The target is an anti-sigma factor antagonist from Leptospira.

Target sequence: MARTEFEGLFIETRRLPVKEKEVLVVTMNGKVTNSNAFEISRKINFVFDEGVYEIILDLSALEYINSVGVATLLTLIKTVDQHNGKIVIGGLNHFLENVIRLMELPKKVAIYHTMDEAKTAF

Starting minibinder: SDAQIQLIADINAGLREKIRGLPTDDAKSEADKDLIRELYGGAIAFNERLIRVLEREARERARQ

Modelled complex:
Amino acid sequence: MARTEFEGLFIETRRLPVKEKEVLVVTMNGKVTNSNAFEISRKINFVFDEGVYEIILDLSALEYINSVGVATLLTLIKTVDQHNGKIVIGGLNHFLENVIRLMELPKKVAIYHTMDEAKTAF
Amino acid sequence: SDAQIQLIADINAGLREKIRGLPTDDAKSEADKDLIRELYGGAIAFNERLIRVLEREARERARQ
Repeated sequence: MARTEFEGLFIETRRLPVKEKEVLVVTMNGKVTNSNAFEISRKINFVFDEGVYEIILDLSALEYINSVGVATLLTLIKTVDQHNGKIVIGGLNHFLENVIRLMELPKKVAIYHTMDEAKTAF
Repeated sequence: SDAQIQLIADINAGLREKIRGLPTDDAKSEADKDLIRELYGGAIAFNERLIRVLEREARERARQ
């Protein structure tokens, strides 16, 4: 497990074996705000340090997101796509669901409400 | 790096295309279109600032 701390947010990664693959679970805990978004964007590619592009993005503990947080999510999604990987959302709280669905992510970026459901995408 | 800058620029180009398509998108309410314009516009502006910083850092490294 790797963990990176920012003002008001921490991001954790852990490997998860699913069938014959290793999937990386990326958890965002806290808030993405104007005050921390620049630092997050500069460091977010640390999640790819081990070369895994099969991603479950767990947003269930994400309390707040705005336009700069949308930019951060799009960077992760685009990076995975450029490496021919797969990224899904494995948890999302009620307050953020409207924002995420309005982004109209590519169909292959599926949204699941639980980790157990998200695992079925792999 | 130049690859990172290009990735972010490509994201912004896609967001601009999505905004350009909103006036004729009959599947969305006007309130939803306004929210999308605010979200994507903010993301574009943030990414433009990020690109400027990354370009400045690249120039500073080249002067070493």

Every structure and binding effect here, however plausible, is a computed prediction rather than a measurement.

## Variant 1: two leucines

We begin with L15->Y/L39->S in the binder, and predicted binding is reduced. In the starting design, our template for now, L15 on the first helix rests against target L74, and L39 on the second meets target N66. The variant cannot be placed reliably on the target. Either change could disturb the packing, and we cannot separate their effects.

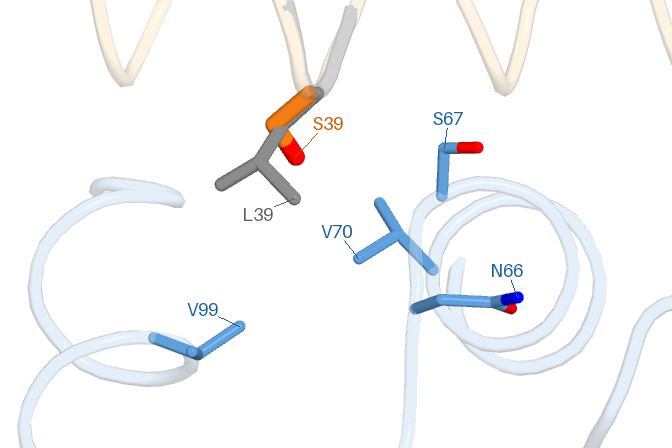
L39->S, overlaid on the template's pose near target N66, S67, V70 and V99, with the old side chain gray, the new one orange and target residues blue. Here and below, any dashes link polar atoms that lie close in one sampled model; some don't hold up in repeat predictions, and the text doesn't count them.

## Variant 2: a helical glycine

G42->S ranks worse than the template. Binder G42, in the second helix, only grazes target S67, and with serine no dependable binding arrangement emerges. Perhaps the helix passes too close to the target to fit even a small side chain here.

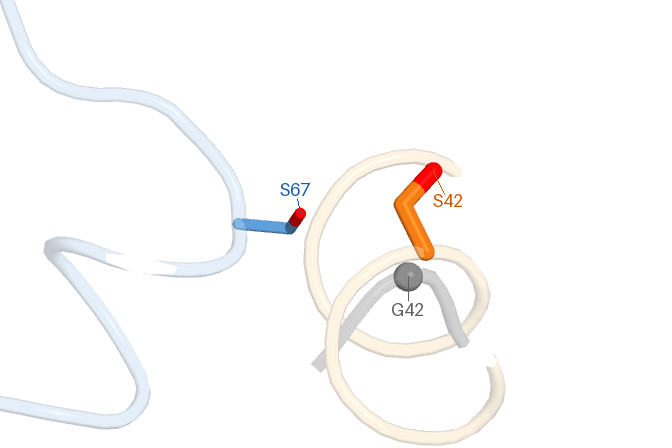
G42->S beside target S67.

## Variant 3: one methyl group

Next door, A43->G gives a predicted loss. The binder's alanine lightly touches target S67 and A71, while the glycine variant's placement is uncertain. Glycine removes a methyl group and makes a helix more flexible, and either effect might matter.

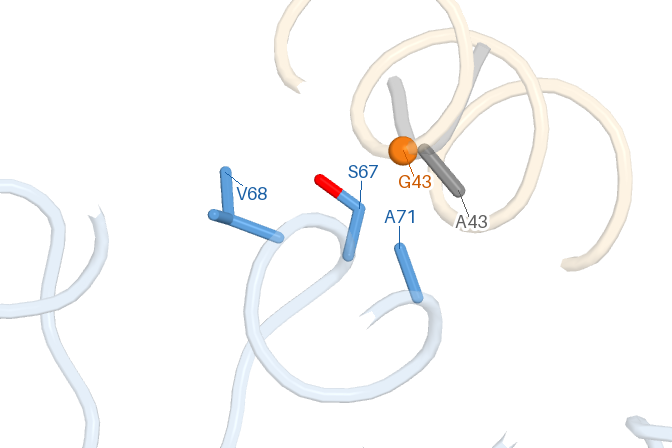
A43->G with target S67, V68 and A71.

## Variant 4: a change in each helix

With Q4->E/V53->A, predicted binding is greatly improved. Binder position 4 skims target N45 both before and after. On the second helix, V53 has only glancing contact with target F38 and R42, whereas A53 settles against F38. Alanine favors helices and may let this one sit closer to the aromatic ring, though neither change is tested alone. Both go into the new template.

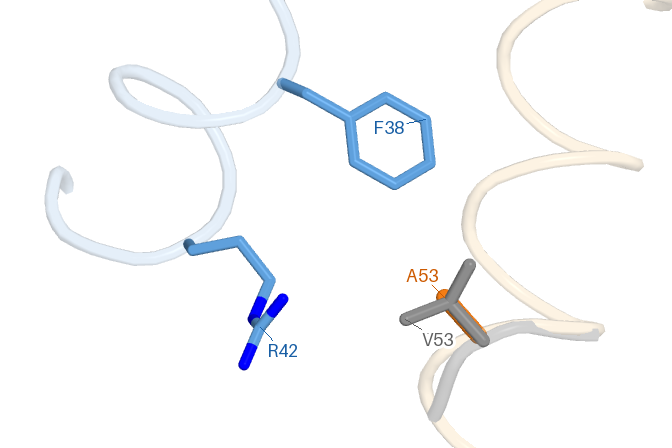
V53->A beside target F38 and R42.

## Variant 5: moving a branch

I36->L ranks better and is carried forward. In the binder's second helix, isoleucine contacts target L102; leucine reaches M103 as well. Elsewhere, binder K18 gains a hydrogen bond to the backbone of target M103, and binder K28 now leans on target L102. The two isomers are the same size, so leucine's more distant branch point probably fits this nonpolar patch better.

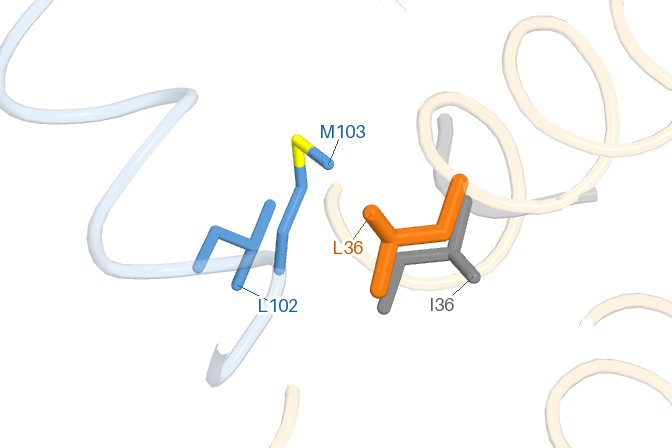
I36->L with target L102 and M103.

## Variant 6: position 11

I11->A brings a large predicted loss. From the first helix, binder I11 lies against target L74, T75 and K78, while alanine keeps just a faint touch on K78. It seems to take a larger hydrophobic side chain to cover this face of the target helix.

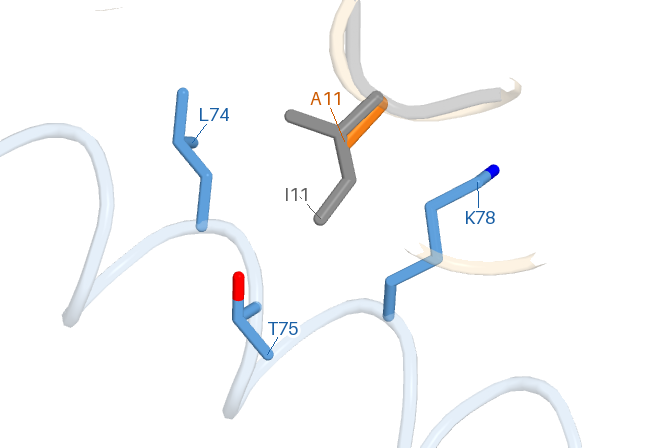
I11->A facing target L74, T75 and K78.

## Variant 7: a ring at position 36

Now take L36->Y, which ranks far worse. The template's leucine fits against target L102 and M103, but tyrosine leaves us without a trustworthy model of the complex. A rigid ring with a polar tip is plausibly too much for a site that accepts leucine and isoleucine.

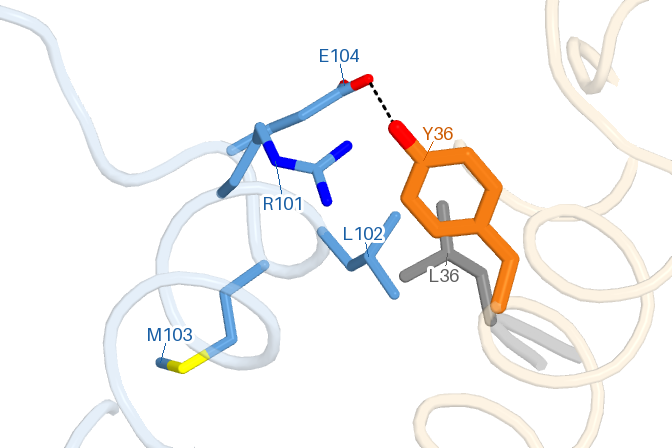
L36->Y near target R101, L102, M103 and E104.

## Variant 8: reversing a charge

E57->R is predicted to destabilize the complex. Binder E57, toward the end of the second helix, forms a salt bridge with target R42. Arginine cannot pair with that positive charge and finds no lasting partner. Binder F46 also loses contact with target A71, but the missing charge pair is the simplest explanation.

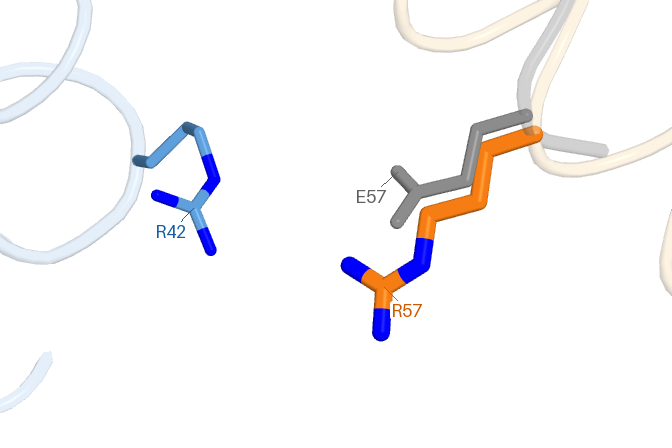
E57->R and target R42.

## Variant 9: one smaller, one larger

Predicted binding is sharply reduced by L36->V/F46->W. Valine hardly reaches target L102 and gives up M103, and the contacts that binder K18 and K28 gain with L36 disappear. Binder F46 nestles among target A37, F38, S41, V68 and A71. Tryptophan keeps A37, F38 and V68 and hydrogen-bonds to S41, but loses A71. The new bond apparently cannot offset the lost packing, although we cannot assign the result to either change.

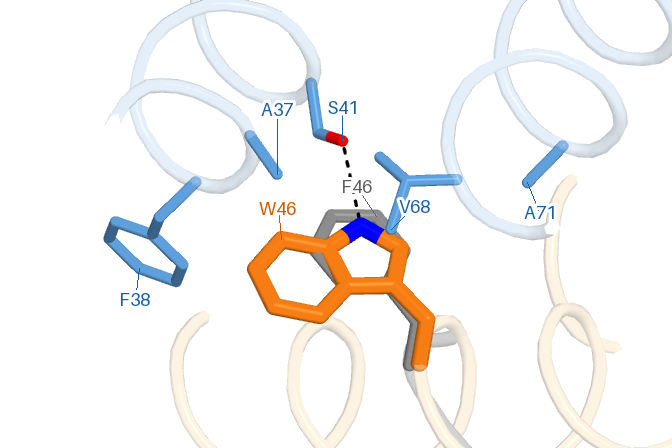
F46->W among target A37, F38, S41, V68 and A71.

## Variant 10: the loop lysine

K28->Y ranks far below the template. In the loop between the binder's helices, K28 touches target L102 and makes a salt bridge with target E104. Tyrosine instead meets target F38, in another part of the site, suggesting a shifted binding arrangement. Binder K18 loses its hydrogen bond, and binder L39 and F46 lose target V70 and A71, respectively. Lysine's long carbon chain and charged tip may together hold the loop in place.

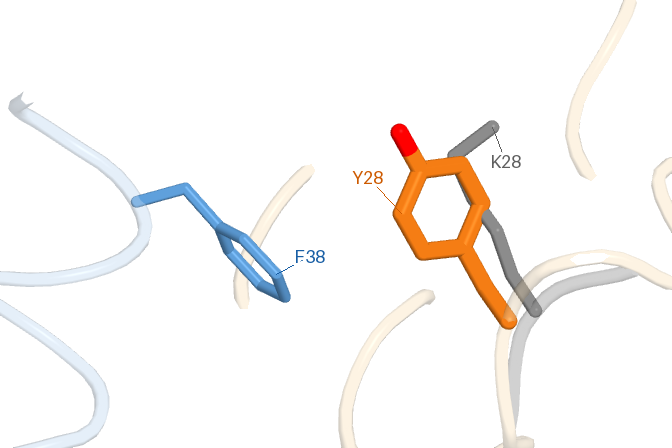
K28->Y near target F38, with the old binder overlaid on the new pose.

## Variant 11: the loop alanine

A27->R yields a predicted gain and joins the template. Binder A27 has no consistent contact with the target, whereas arginine reaches target E104 and forms a salt bridge. Binder K28 keeps its own bridge, so the benefit likely comes from giving that acidic residue another positive partner.

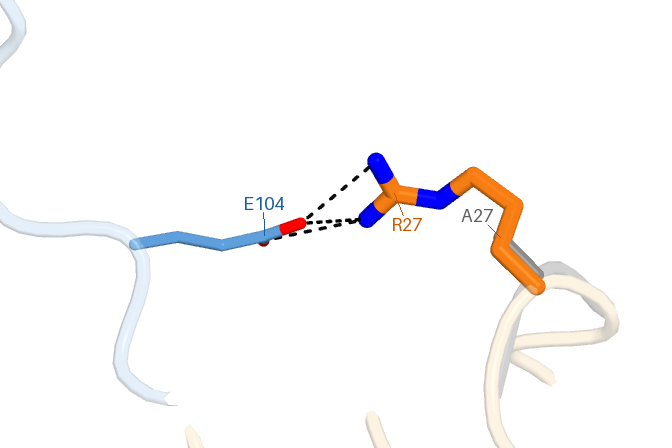
A27->R beside target E104.

## Variant 12: position 18

For K18->N, the predicted loss is large. From the first helix, binder K18 donates a hydrogen bond to the backbone of target M103. Asparagine can donate hydrogen bonds too, but it is shorter and uncharged. It may simply fall short, though the modelled complex is too uncertain to show this.

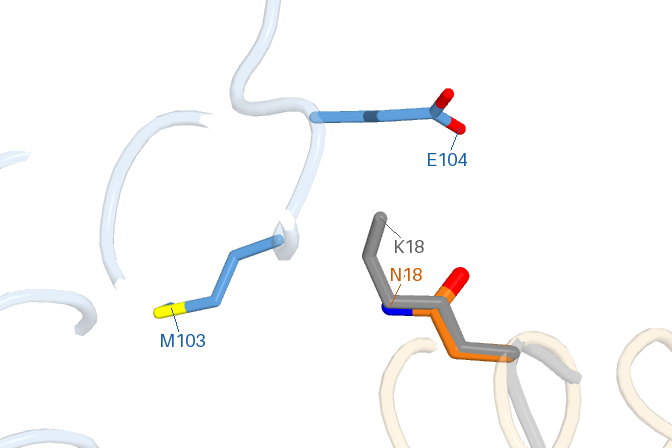
K18->N, overlaid on the template's pose near target M103 and E104.

## Variant 13: two positive charges

Together, L7->K/E57->R rank far worse. Binder L7, on the first helix, contacts target K78, T79 and Q82. Lysine still lies against K78 and Q82, and hydrogen-bonds to T79. Binder R57, meanwhile, replaces a salt bridge with a positive charge close to target R42. Binder F46 loses target A71, and binder L50 loses target S41. Repulsion probably contributes, but the earlier E57->R variant uses a different template, so the lysine's share is unclear.

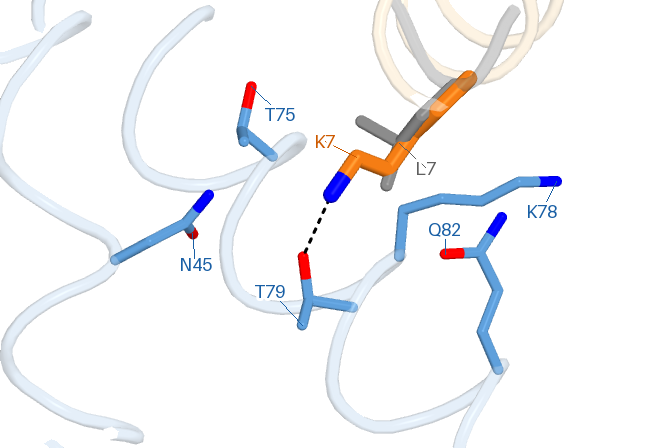
L7->K with target N45, T75, K78, T79 and Q82.

## Variant 14: serine at position 57

E57->S reduces predicted binding. Serine makes no persistent target contact, so the bridge to target R42 is gone, and binder L7 also slips away from target T79. Since both neutral and positive replacements rank worse, the acidic side chain itself appears to be valuable.

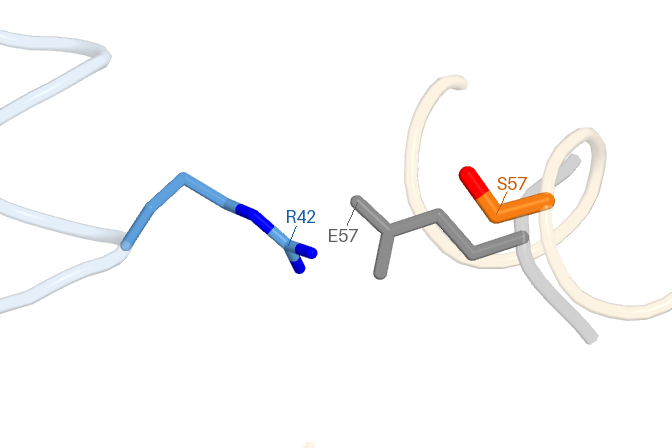
E57->S and target R42.

## Variant 15: a ring at position 7

L7->Y ranks worse. Tyrosine retains leucine's contacts with target K78 and Q82 but not T79, while binder D10 gains a salt bridge to target K78. Leucine's compact fit may be worth more than this added charge pair.

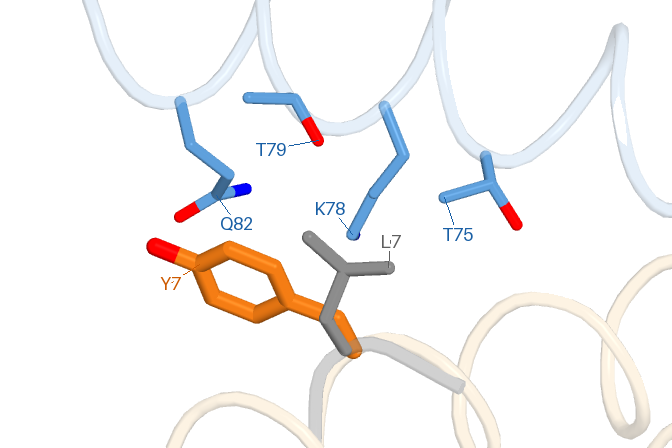
L7->Y facing target T75, K78, T79 and Q82.

## Variant 16: histidine at position 39

L39->H is predicted to destabilize the complex severely. Binder L39 sits against target N66 and V70, and its backbone hydrogen-bonds to target S67. With histidine, the binder has no well-defined position. A polar ring probably suits this spot poorly, a reading consistent with the earlier serine variant, although that one carries a second change.

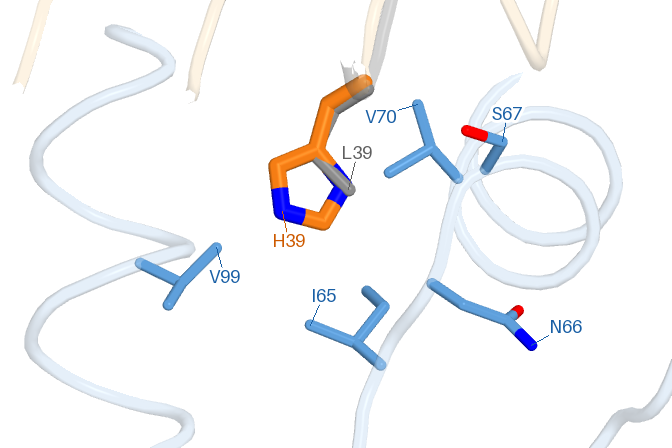
L39->H, overlaid on the template's pose near target I65, N66, S67, V70 and V99.

## Variant 17: position 47

N47->F leaves predicted binding essentially unchanged, and the template keeps its asparagine. On the second helix, binder N47 just brushes target A71, while phenylalanine makes fuller contact. Binder L54 also picks up target R42, but binder I11 loses target T75. These differences may roughly cancel.

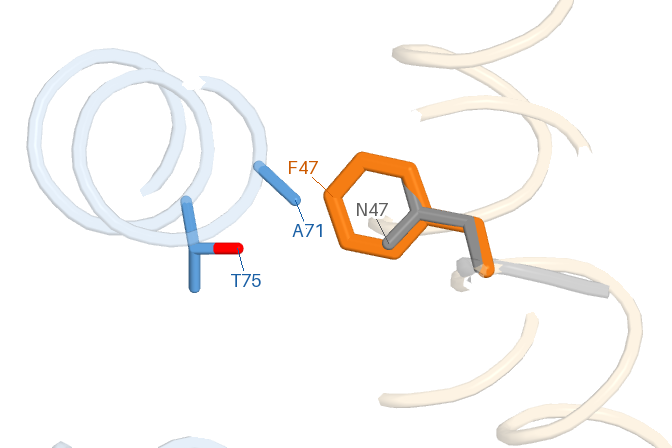
N47->F beside target A71 and T75.

## What the predictions favor

The best design overall carries Q4->E/A27->R/I36->L/V53->A and ranks far better than the start.

Final sequence: SDAEIQLIADINAGLREKIRGLPTDDRKSEADKDLLRELYGGAIAFNERLIRALEREARERARQ

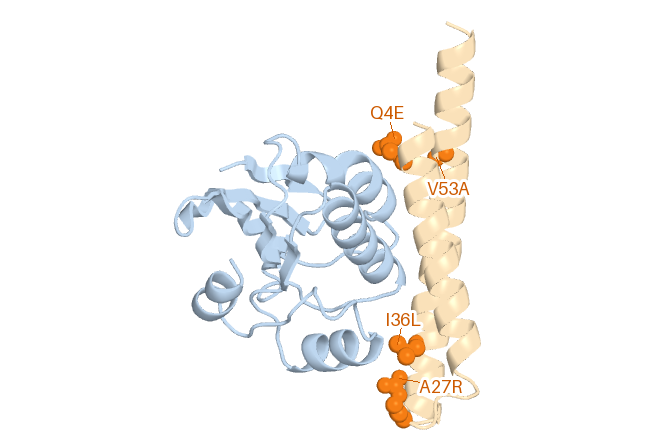
The final complex, with the target pale blue, the binder pale orange and the side chains that differ from the start as orange spheres.

The predictions favor a binder with a closely fitted hydrophobic face. On its first helix, L7, I11 and L15 cover the target surface from L74 to Q82, with leucine preferred to tyrosine at 7 and isoleucine strongly preferred to alanine at 11. On its second, L36 meets target L102 and M103, L39 meets target N66 and V70, and F46 sits among target F38, V68 and their neighbors. Small residues complete the binder's fit: glycine at 42 and alanine at 43 and 53. The evidence for binder L15, F46 and A53 is less direct, coming from contacts and paired changes.

Around that face, the favored polar side chains are long and complementary: binder K18 for the backbone of target M103, binder R27 and K28 for target E104, and binder E57 for target R42. In the binder, the predictions argue against rings at 7, 28, 36 or 39, shortening 11, 18 or 43, enlarging 42, and removing the negative charge at 57.